# A nanobody against an archaeal HIT family protein

Target, a HIT family protein from a Nitrososphaeria archaeon: MVDCVFCRIAEGQEWAAVVWSDDEHIAFMDRYPVSRGHTLVTTKRHYRDLLEMDENAAGRLFSAVLRVAKAIQRALSPAGINVLQNNGSAAGQVIFHAHVHIIPRYGNPGGSIFRAGRLNVTEAELEEVAALIRKHL

Starting nanobody (VHH): QVQLQESGGGLVQPGGSLRLSCAASGSILSFLQMGWYRQAPGKQRELVAAITLGGSTVYADSVKGRFTISRDNAKNTVYLQMNSLKPEDTAVYYCTALAILGPDQYWGQGTQVTVSS

Modelled complex:
């Protein structure tokens, strides 16, 4: 039995500010975002990380990432976007269910994603951003 | 085609209660999440409460302890029990549903709730 918060979100057992869902993927706002619009794209099937996935599944995941990233660009007009995927705790992975971060950057603060802090936001604020991104899918 | 129909709004005195209902009709869909937003004059539409297919709930801080969301998955219906209503709760309340498959989020046309002496 796997006790995984991302599995619970994908199955509707735990709330998230969901941006998009299909039969393989779910995208939702990061609970403690680096920036406004920081979104996670994850598989509904539990893979521990990218290295457990076959090439076709990984390809479909990145296609979902692209779709969501374009919606974020249209909705929020960021100056840039980081796409980040961590494998293993040594690389900063905390939740062991394969997921891709899409992190909009607005030029303040600039610099490395590895030095960025996290924001405290409410669920209502996350849902407002999710709703805006959803309009641009 | 999915349609969401709200009911149960109206005029109520401060301290009173209302129960909103929202039923999905048209096609048969499973919804990952259903919920309620509200929009007061001159303000942005804001989340009031949401409930997942499995019963996990979220509430705006301003309504915690006063409002209760529930859903009947067999009827594709979501309810909002609103107790201890305040003038600040005056708004148009919108039902929403997020499809379990596809990118679609559906919205009702809204029901007016007015809390006034």
């Amino acid at each position: 039995m796997v006790d995984c918060v991302f599995c619970r979100i994908a199955e509707g057992q735990e709330w998230a500010a969901v941006v998009w869902s299909d039969d393989e993927h779910i995208a939702f706002m990061d609970r403690y975002p680096v920036s406004r619009g920081h979104t996670l794209v994850t598989t509904k099937r539990h893979y521990r990380d990218l290295l457990e996935m076959d090439e076709n599944a990984a390809g479909r995941l990145f296609s979902a990432v692209l779709r969501v990233a374009k919606a974020i660009q249209r909705a929020l007009s960021p100056a840039g976007i980081n796409v980040l995927q961590n494998n293993g705790s040594a690389a900063g992975q905390v939740i062991f269910h394969a997921h891709v971060h899409i992190i909009p950057r607005y030029g303040n603060p600039g610099g490395s994603i590895f030095r960025a802090g996290r924001l405290n936001v409410t669920e209502a604020e996350l849902e407002e951003v999710a709703a805006l991104i959803r309009k641009h899918l | 085609q999915v349609q969401l129909q709200e009911s149960g709004g109206g005029l109520v005195q401060p301290g009173g209660s209302l129960r909103l209902s929202c039923a999905a009709s048209g096609s048969i869909l499973s919804f990952l999440q259903m919920g309620w937003y509200r929009q007061a004059p001159g303000k942005q539409r804001e989340l009031v409460a949401a409930i997942t297919l499995g019963g996990s709930t979220v509430y705006a801080d301003s309504v915690k302890g006063r409002f209760t969301i529930s859903r009947d998955n067999a009827k594709n219906t979501v309810y909002l029990q609103m107790n201890s209503l305040k003038p600040e709760d005056t708004a148009v309340y919108y039902c929403t549903a997020l499809a379990i498959l596809g990118p679609d989020q559906y919205w009702g046309q809204g029901t007016q709730v007015t809390v006034s002496s």

The site combines a target loop (G12 to V18), a strand (V19 to S21) followed by the acidic D22 and D23, and a helix bearing E123, A124, E127 and R134. In the starting design, the nanobody's CDR1 and CDR2 meet the loop, CDR3 runs along the strand and reaches target R134, and its framework residues Y37 and L47 rest against the helix.

All structures and effects on binding are computed, not measured. Numbering runs sequentially along each chain and follows no antibody scheme. In the trials, residues belong to the nanobody unless marked as the target's, and every replacement is made on the best design so far.

## 1. L53I + I100L

L53I + I100L is predicted to boost binding, and both replacements are carried forward. In CDR2, L53 only grazes target G12, whereas I53 sits against it. In CDR3, position 100 keeps its backbone hydrogen bond to target S21. Isoleucine branches close to the backbone, which may suit a neighbor as small as glycine, but the gain cannot be assigned to either replacement alone.

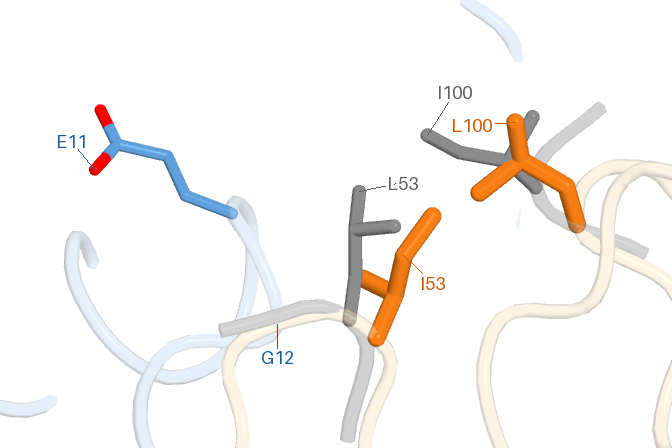
L53I + I100L near target E11 and G12, with old side chains in gray, new ones in orange and target residues in blue. Dashes in these pictures mark polar contacts in a single prediction; the text goes by what most predictions agree on, which may be fewer bonds.

## 2. L100G

With L100G, computed binding goes down sharply, so L100 stays. The leucine's backbone hydrogen-bonds to target S21, while the glycine variant cannot be placed reliably on the target. Glycine could in principle form the same bond, but it is much more flexible. A larger residue here probably helps hold CDR3 in shape against the strand.

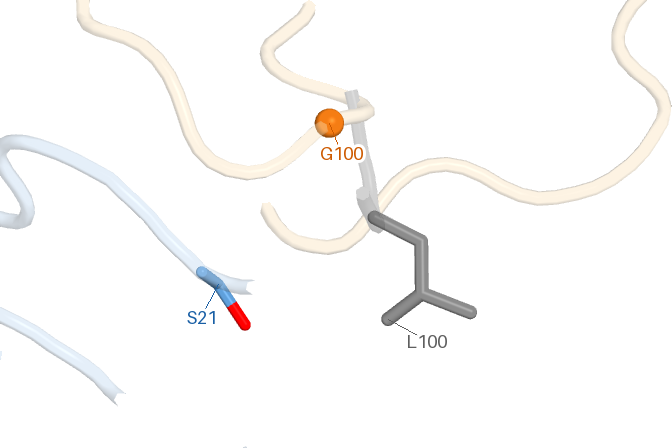
L100G overlaid on the earlier design's pose, beside target S21.

## 3. T52S + G55S

The predicted effect of T52S + G55S is strongly negative, and the pair is dropped. In CDR2, T52 hydrogen-bonds to the backbone of target G12 and lies against target G12 and W15, while G55 just brushes target G12. The variant has no well-defined binding mode. Losing threonine's methyl group could loosen the packing, and serine at 55 could strain a turn suited to glycine; this trial does not separate the two.

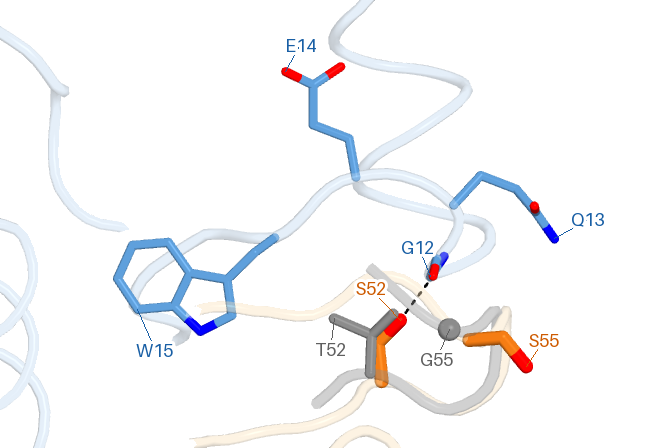
T52S + G55S beside the target loop from G12 to W15.

## 4. V58P

V58P is expected to give a much weaker binder and is not kept. V58, in CDR2, nestles against target W15 and E123, and with proline there the nanobody's placement becomes uncertain. Although similar to valine in size, proline lacks a backbone NH and restricts the chain's angles, so it may distort the segment that presents CDR2 to the target.

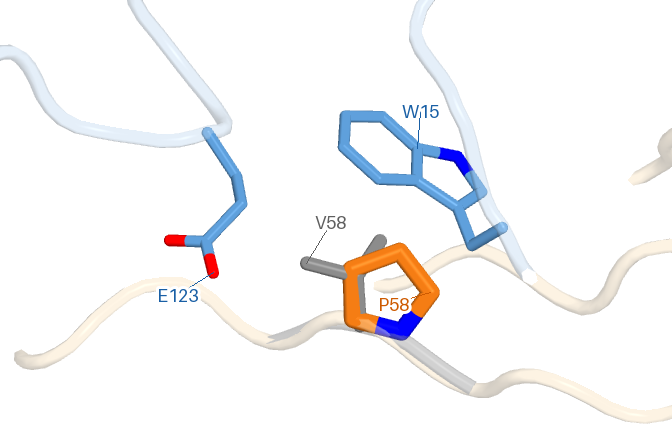
V58P superimposed on the earlier pose, with target W15 and E123.

## 5. I53L + Q105L

I53L + Q105L is predicted to diminish binding greatly, leaving the best design so far unchanged. Beforehand, I53 touches target G12, and Q105 in CDR3 hydrogen-bonds to target R134. Afterward, the complex is too uncertain for contacts to be read. Leucine's side chain cannot accept a hydrogen bond from arginine, which makes position 105 a plausible cause, though the reversion at 53 may contribute.

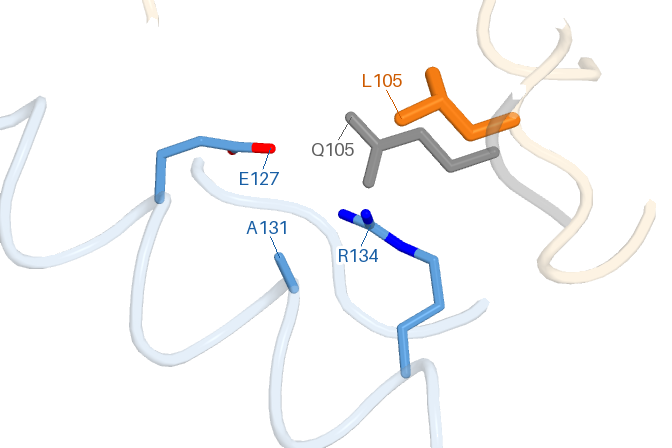
Q105L with target E127, A131 and R134.

## 6. Q105L

Computed binding also falls steeply with Q105L alone, and Q105 is retained. Again no dependable pose emerges once the amide that bonds to target R134 is gone. This replacement is therefore enough to produce a loss like that of trial 5. The likely reason is that it offers a nonpolar group to a charged patch of the helix.

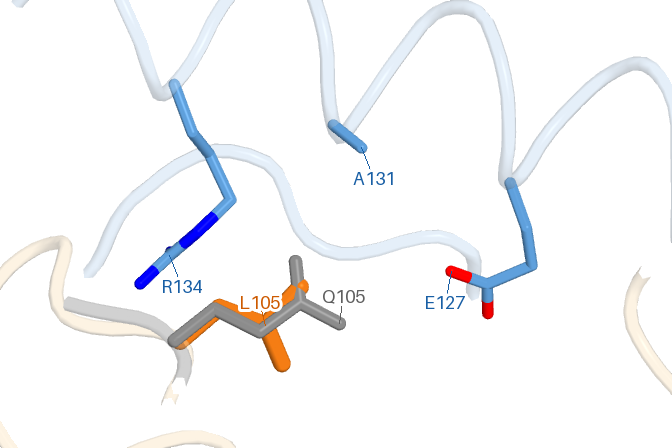
Q105L alone, beside target helix residues E127, A131 and R134.

## 7. L32I + Q33M

For L32I + Q33M, the predicted effect is large and negative, so neither is adopted. In CDR1, L32 leans on target V18, and Q33 hydrogen-bonds to target W15 and the backbone of target A16. The variant finds no convincing position on the target. Methionine has roughly glutamine's reach but lacks its amide, and isoleucine changes the shape offered to the valine. Either could be responsible.

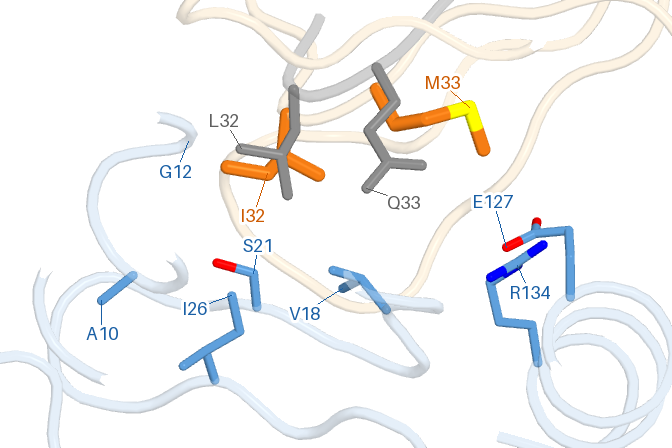
L32I + Q33M with target residues including G12, V18, S21 and E127.

## 8. G55N + Q105E

G55N + Q105E is expected to make a far weaker binder and is discarded. The earlier contacts are G55's faint touch on target G12 and Q105's hydrogen bond to target R134; the new ones cannot be assigned with confidence. Glutamate might pair with the arginine, but the acidic target E127 is also nearby. Repulsion there, or an altered CDR2 turn, could account for the loss.

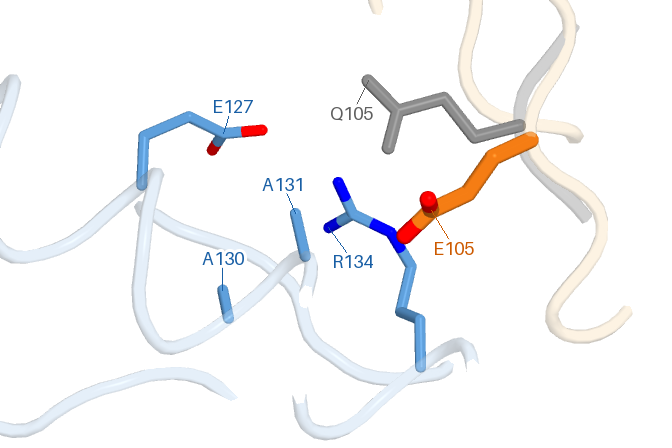
Q105E laid onto the earlier pose, with target E127, A130, A131 and R134.

## 9. I53L + S56N

Computed binding goes down with I53L + S56N, so I53 and S56 remain. Position 53 exchanges its packing against target G12 for a hydrogen bond between the two backbones. N56 does what serine does, touching target E14 and bonding to the backbone of target W15. Farther away, P103 in CDR3 loses contact with target L137. The nanobody may sit a little differently, but the local contacts do not clearly explain the decline.

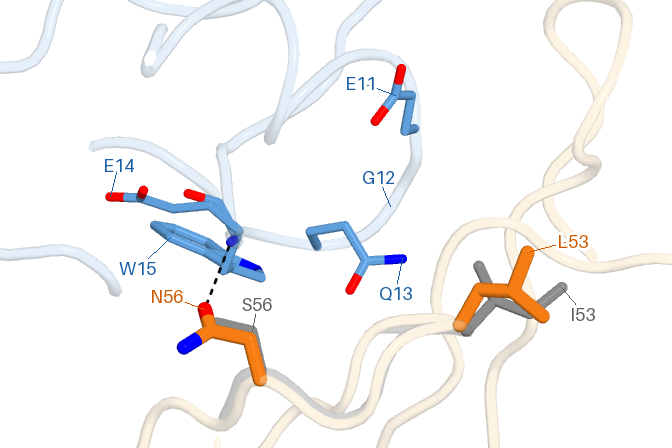
I53L + S56N along target residues E11 to W15.

## 10. Q33M

On its own, Q33M is predicted to diminish binding severely, and it is set aside. Methionine cannot reproduce glutamine's hydrogen bonds to target W15 and the backbone of target A16, and no trustworthy arrangement of the complex results. Q33M is thus sufficient for a loss like that in trial 7, while the effect of L32I remains unknown.

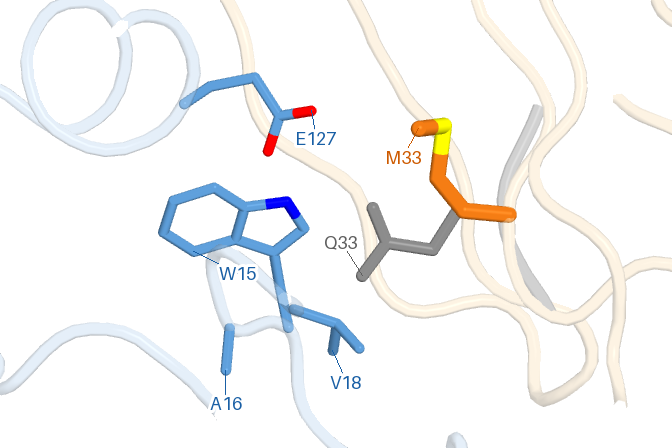
Q33M among target W15, A16, V18 and E127.

## 11. Q33L

Q33L likewise has a strongly negative predicted effect, and Q33 stays. Leucine also removes the amide that bonds to target W15 and A16, and the binding mode is again unresolved. Since a flexible and a branched nonpolar side chain fare alike, this position appears to need hydrogen bonding more than hydrophobic bulk.

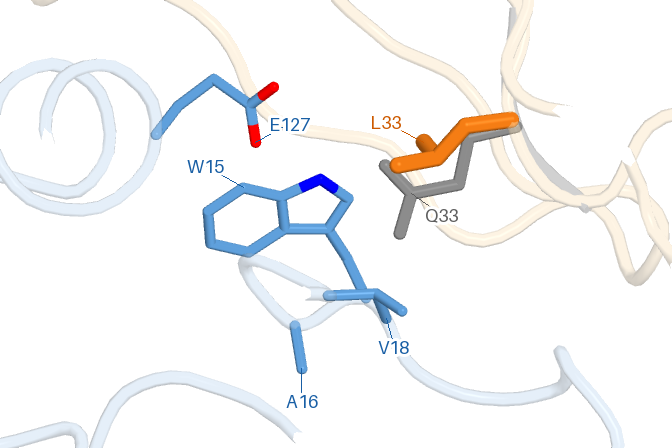
Q33L placed on the earlier pose, with target W15, A16, V18 and E127.

## 12. P103S

With P103S, computed binding goes up greatly, and the variant becomes the best design so far. P103, in CDR3, lies against target W20 and L137. Serine keeps those contacts and also touches target R134, though no new hydrogen bond appears. Removing the proline ring may let the backbone relax and bring a small side chain closer to the target, between its strand and helix.

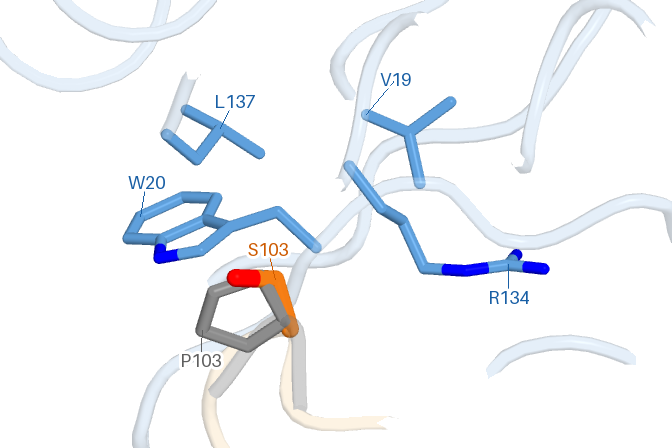
P103S with target V19, W20, R134 and L137.

## 13. G54T + G102S

A much weaker binder is expected from G54T + G102S, so both glycines are preserved. Each hydrogen-bonds backbone to backbone, G54 in CDR2 with target G12 and G102 in CDR3 with target S21. The variant has no reliable pose. Such close approaches may leave little room for a side chain or require angles that favor glycine, although one replacement could be doing all the harm.

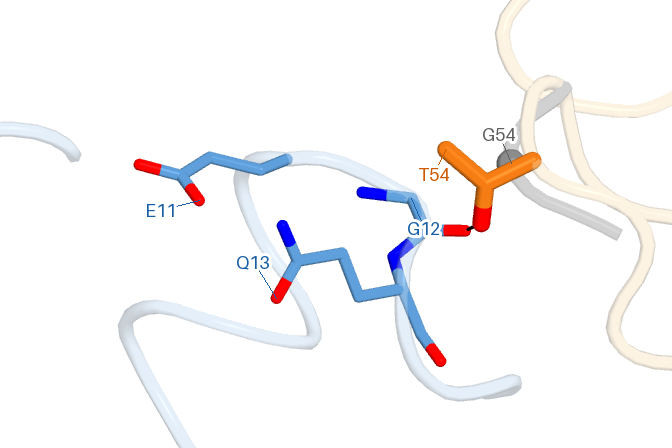
G54T beside target E11, G12 and Q13.

## 14. S103L

S103L sends computed binding far down, and serine is kept. S103 fits against target W20, R134 and L137, whereas the leucine variant cannot be positioned with any certainty. The nonpolar neighbors might seem to invite leucine, but the results for serine, proline and leucine together suggest a tight space that favors a small residue without a ring.

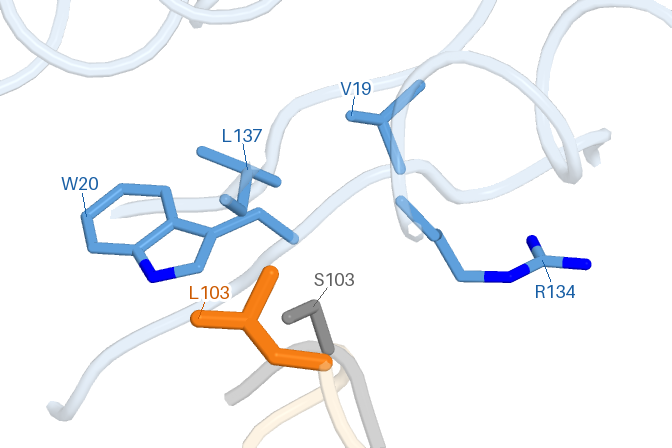
S103L overlaid on the earlier pose, among target V19, W20, R134 and L137.

## 15. L101K

The predicted effect of L101K is positive, and it joins the best design so far. In CDR3, L101 rests against target D22, offering only hydrocarbon to an acidic patch. K101 instead forms a salt bridge with target D23. The gain probably comes from a long, flexible side chain delivering a complementary charge.

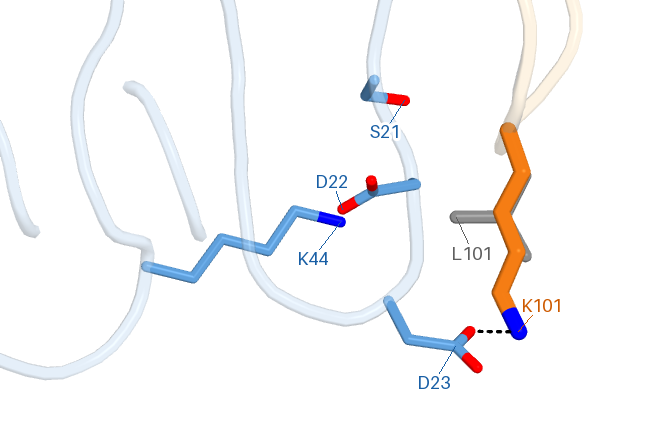
L101K with target S21, D22, D23 and K44.

## 16. T52N

T52N is predicted to diminish binding greatly and is not carried forward. Asparagine preserves threonine's packing on target G12 and the hydrogen bond to its backbone, but loses contact with target W15. Elsewhere, Q33 loses its hydrogen bonds to target W15 and A16, and Y37 no longer packs against target E127. Threonine's compact, branched shape thus seems to help seat the neighboring interface.

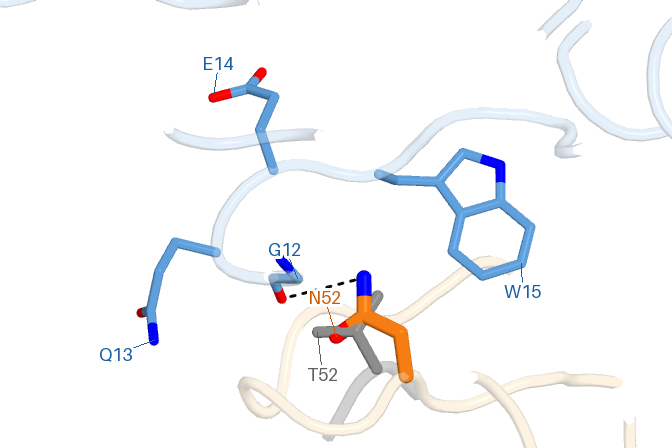
T52N beside target G12, Q13, E14 and W15.

## 17. T52S + Q105E

T52S + Q105E is expected to yield a weaker binder, and the best design so far stands. S52 keeps the hydrogen bond to the backbone of target G12 but gives up threonine's packing against target G12 and W15. Q33 now lies against target W15 instead of hydrogen-bonding to it. E105 turns glutamine's hydrogen bond with target R134 into a salt bridge, but brings a negative charge close to target E127. Lost packing, repulsion or both may outweigh the new ion pair.

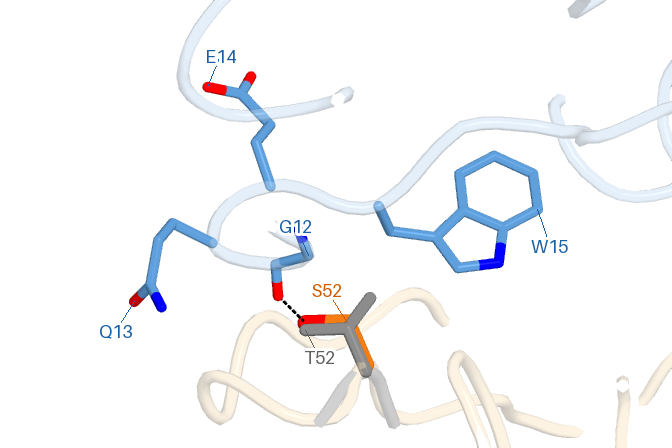
T52S next to target loop residues G12 to W15.

## The resulting design

The best design overall, from trial 15, carries L53I + I100L + L101K + P103S and is predicted to bind far more strongly than the starting nanobody.

Final sequence: QVQLQESGGGLVQPGGSLRLSCAASGSILSFLQMGWYRQAPGKQRELVAAITIGGSTVYADSVKGRFTISRDNAKNTVYLQMNSLKPEDTAVYYCTALALKGSDQYWGQGTQVTVSS

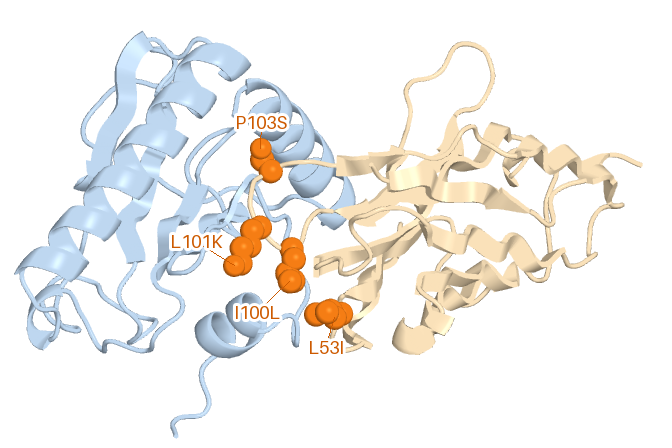
The final complex, with the target in pale blue, the nanobody in pale orange and side chains that differ from the start as orange spheres.

## What this target wants from a binder

At the target loop, the predictions favor precise polar contacts with compact packing. Binder Q33 supplies an amide for target W15 and A16, and binder T52 combines a hydroxyl with a methyl group against target G12 and W15. Binder I53 and V58 add branched nonpolar surfaces, although the benefit of I53 is not isolated.

Along the target strand, the favored CDR3 bonds to target S21 through the backbones of L100 and G102. It does best with a positive side chain at 101, facing target D23, and a small serine at 103, beside target W20, R134 and L137. At the helix, a neutral amide at binder position 105 engages target R134 without repelling target E127. Binder Y37, L47 and L98 also contact this helix, but are never varied.

The predictions argue against nonpolar side chains at binder positions 33 and 105, asparagine at 52, proline at 58, glycine at 100 and a bulky residue such as leucine at 103. Replacing the binder's glycines at 54, 55 or 102, or introducing S52 or E105, also looks unfavorable, though that evidence comes only from paired replacements.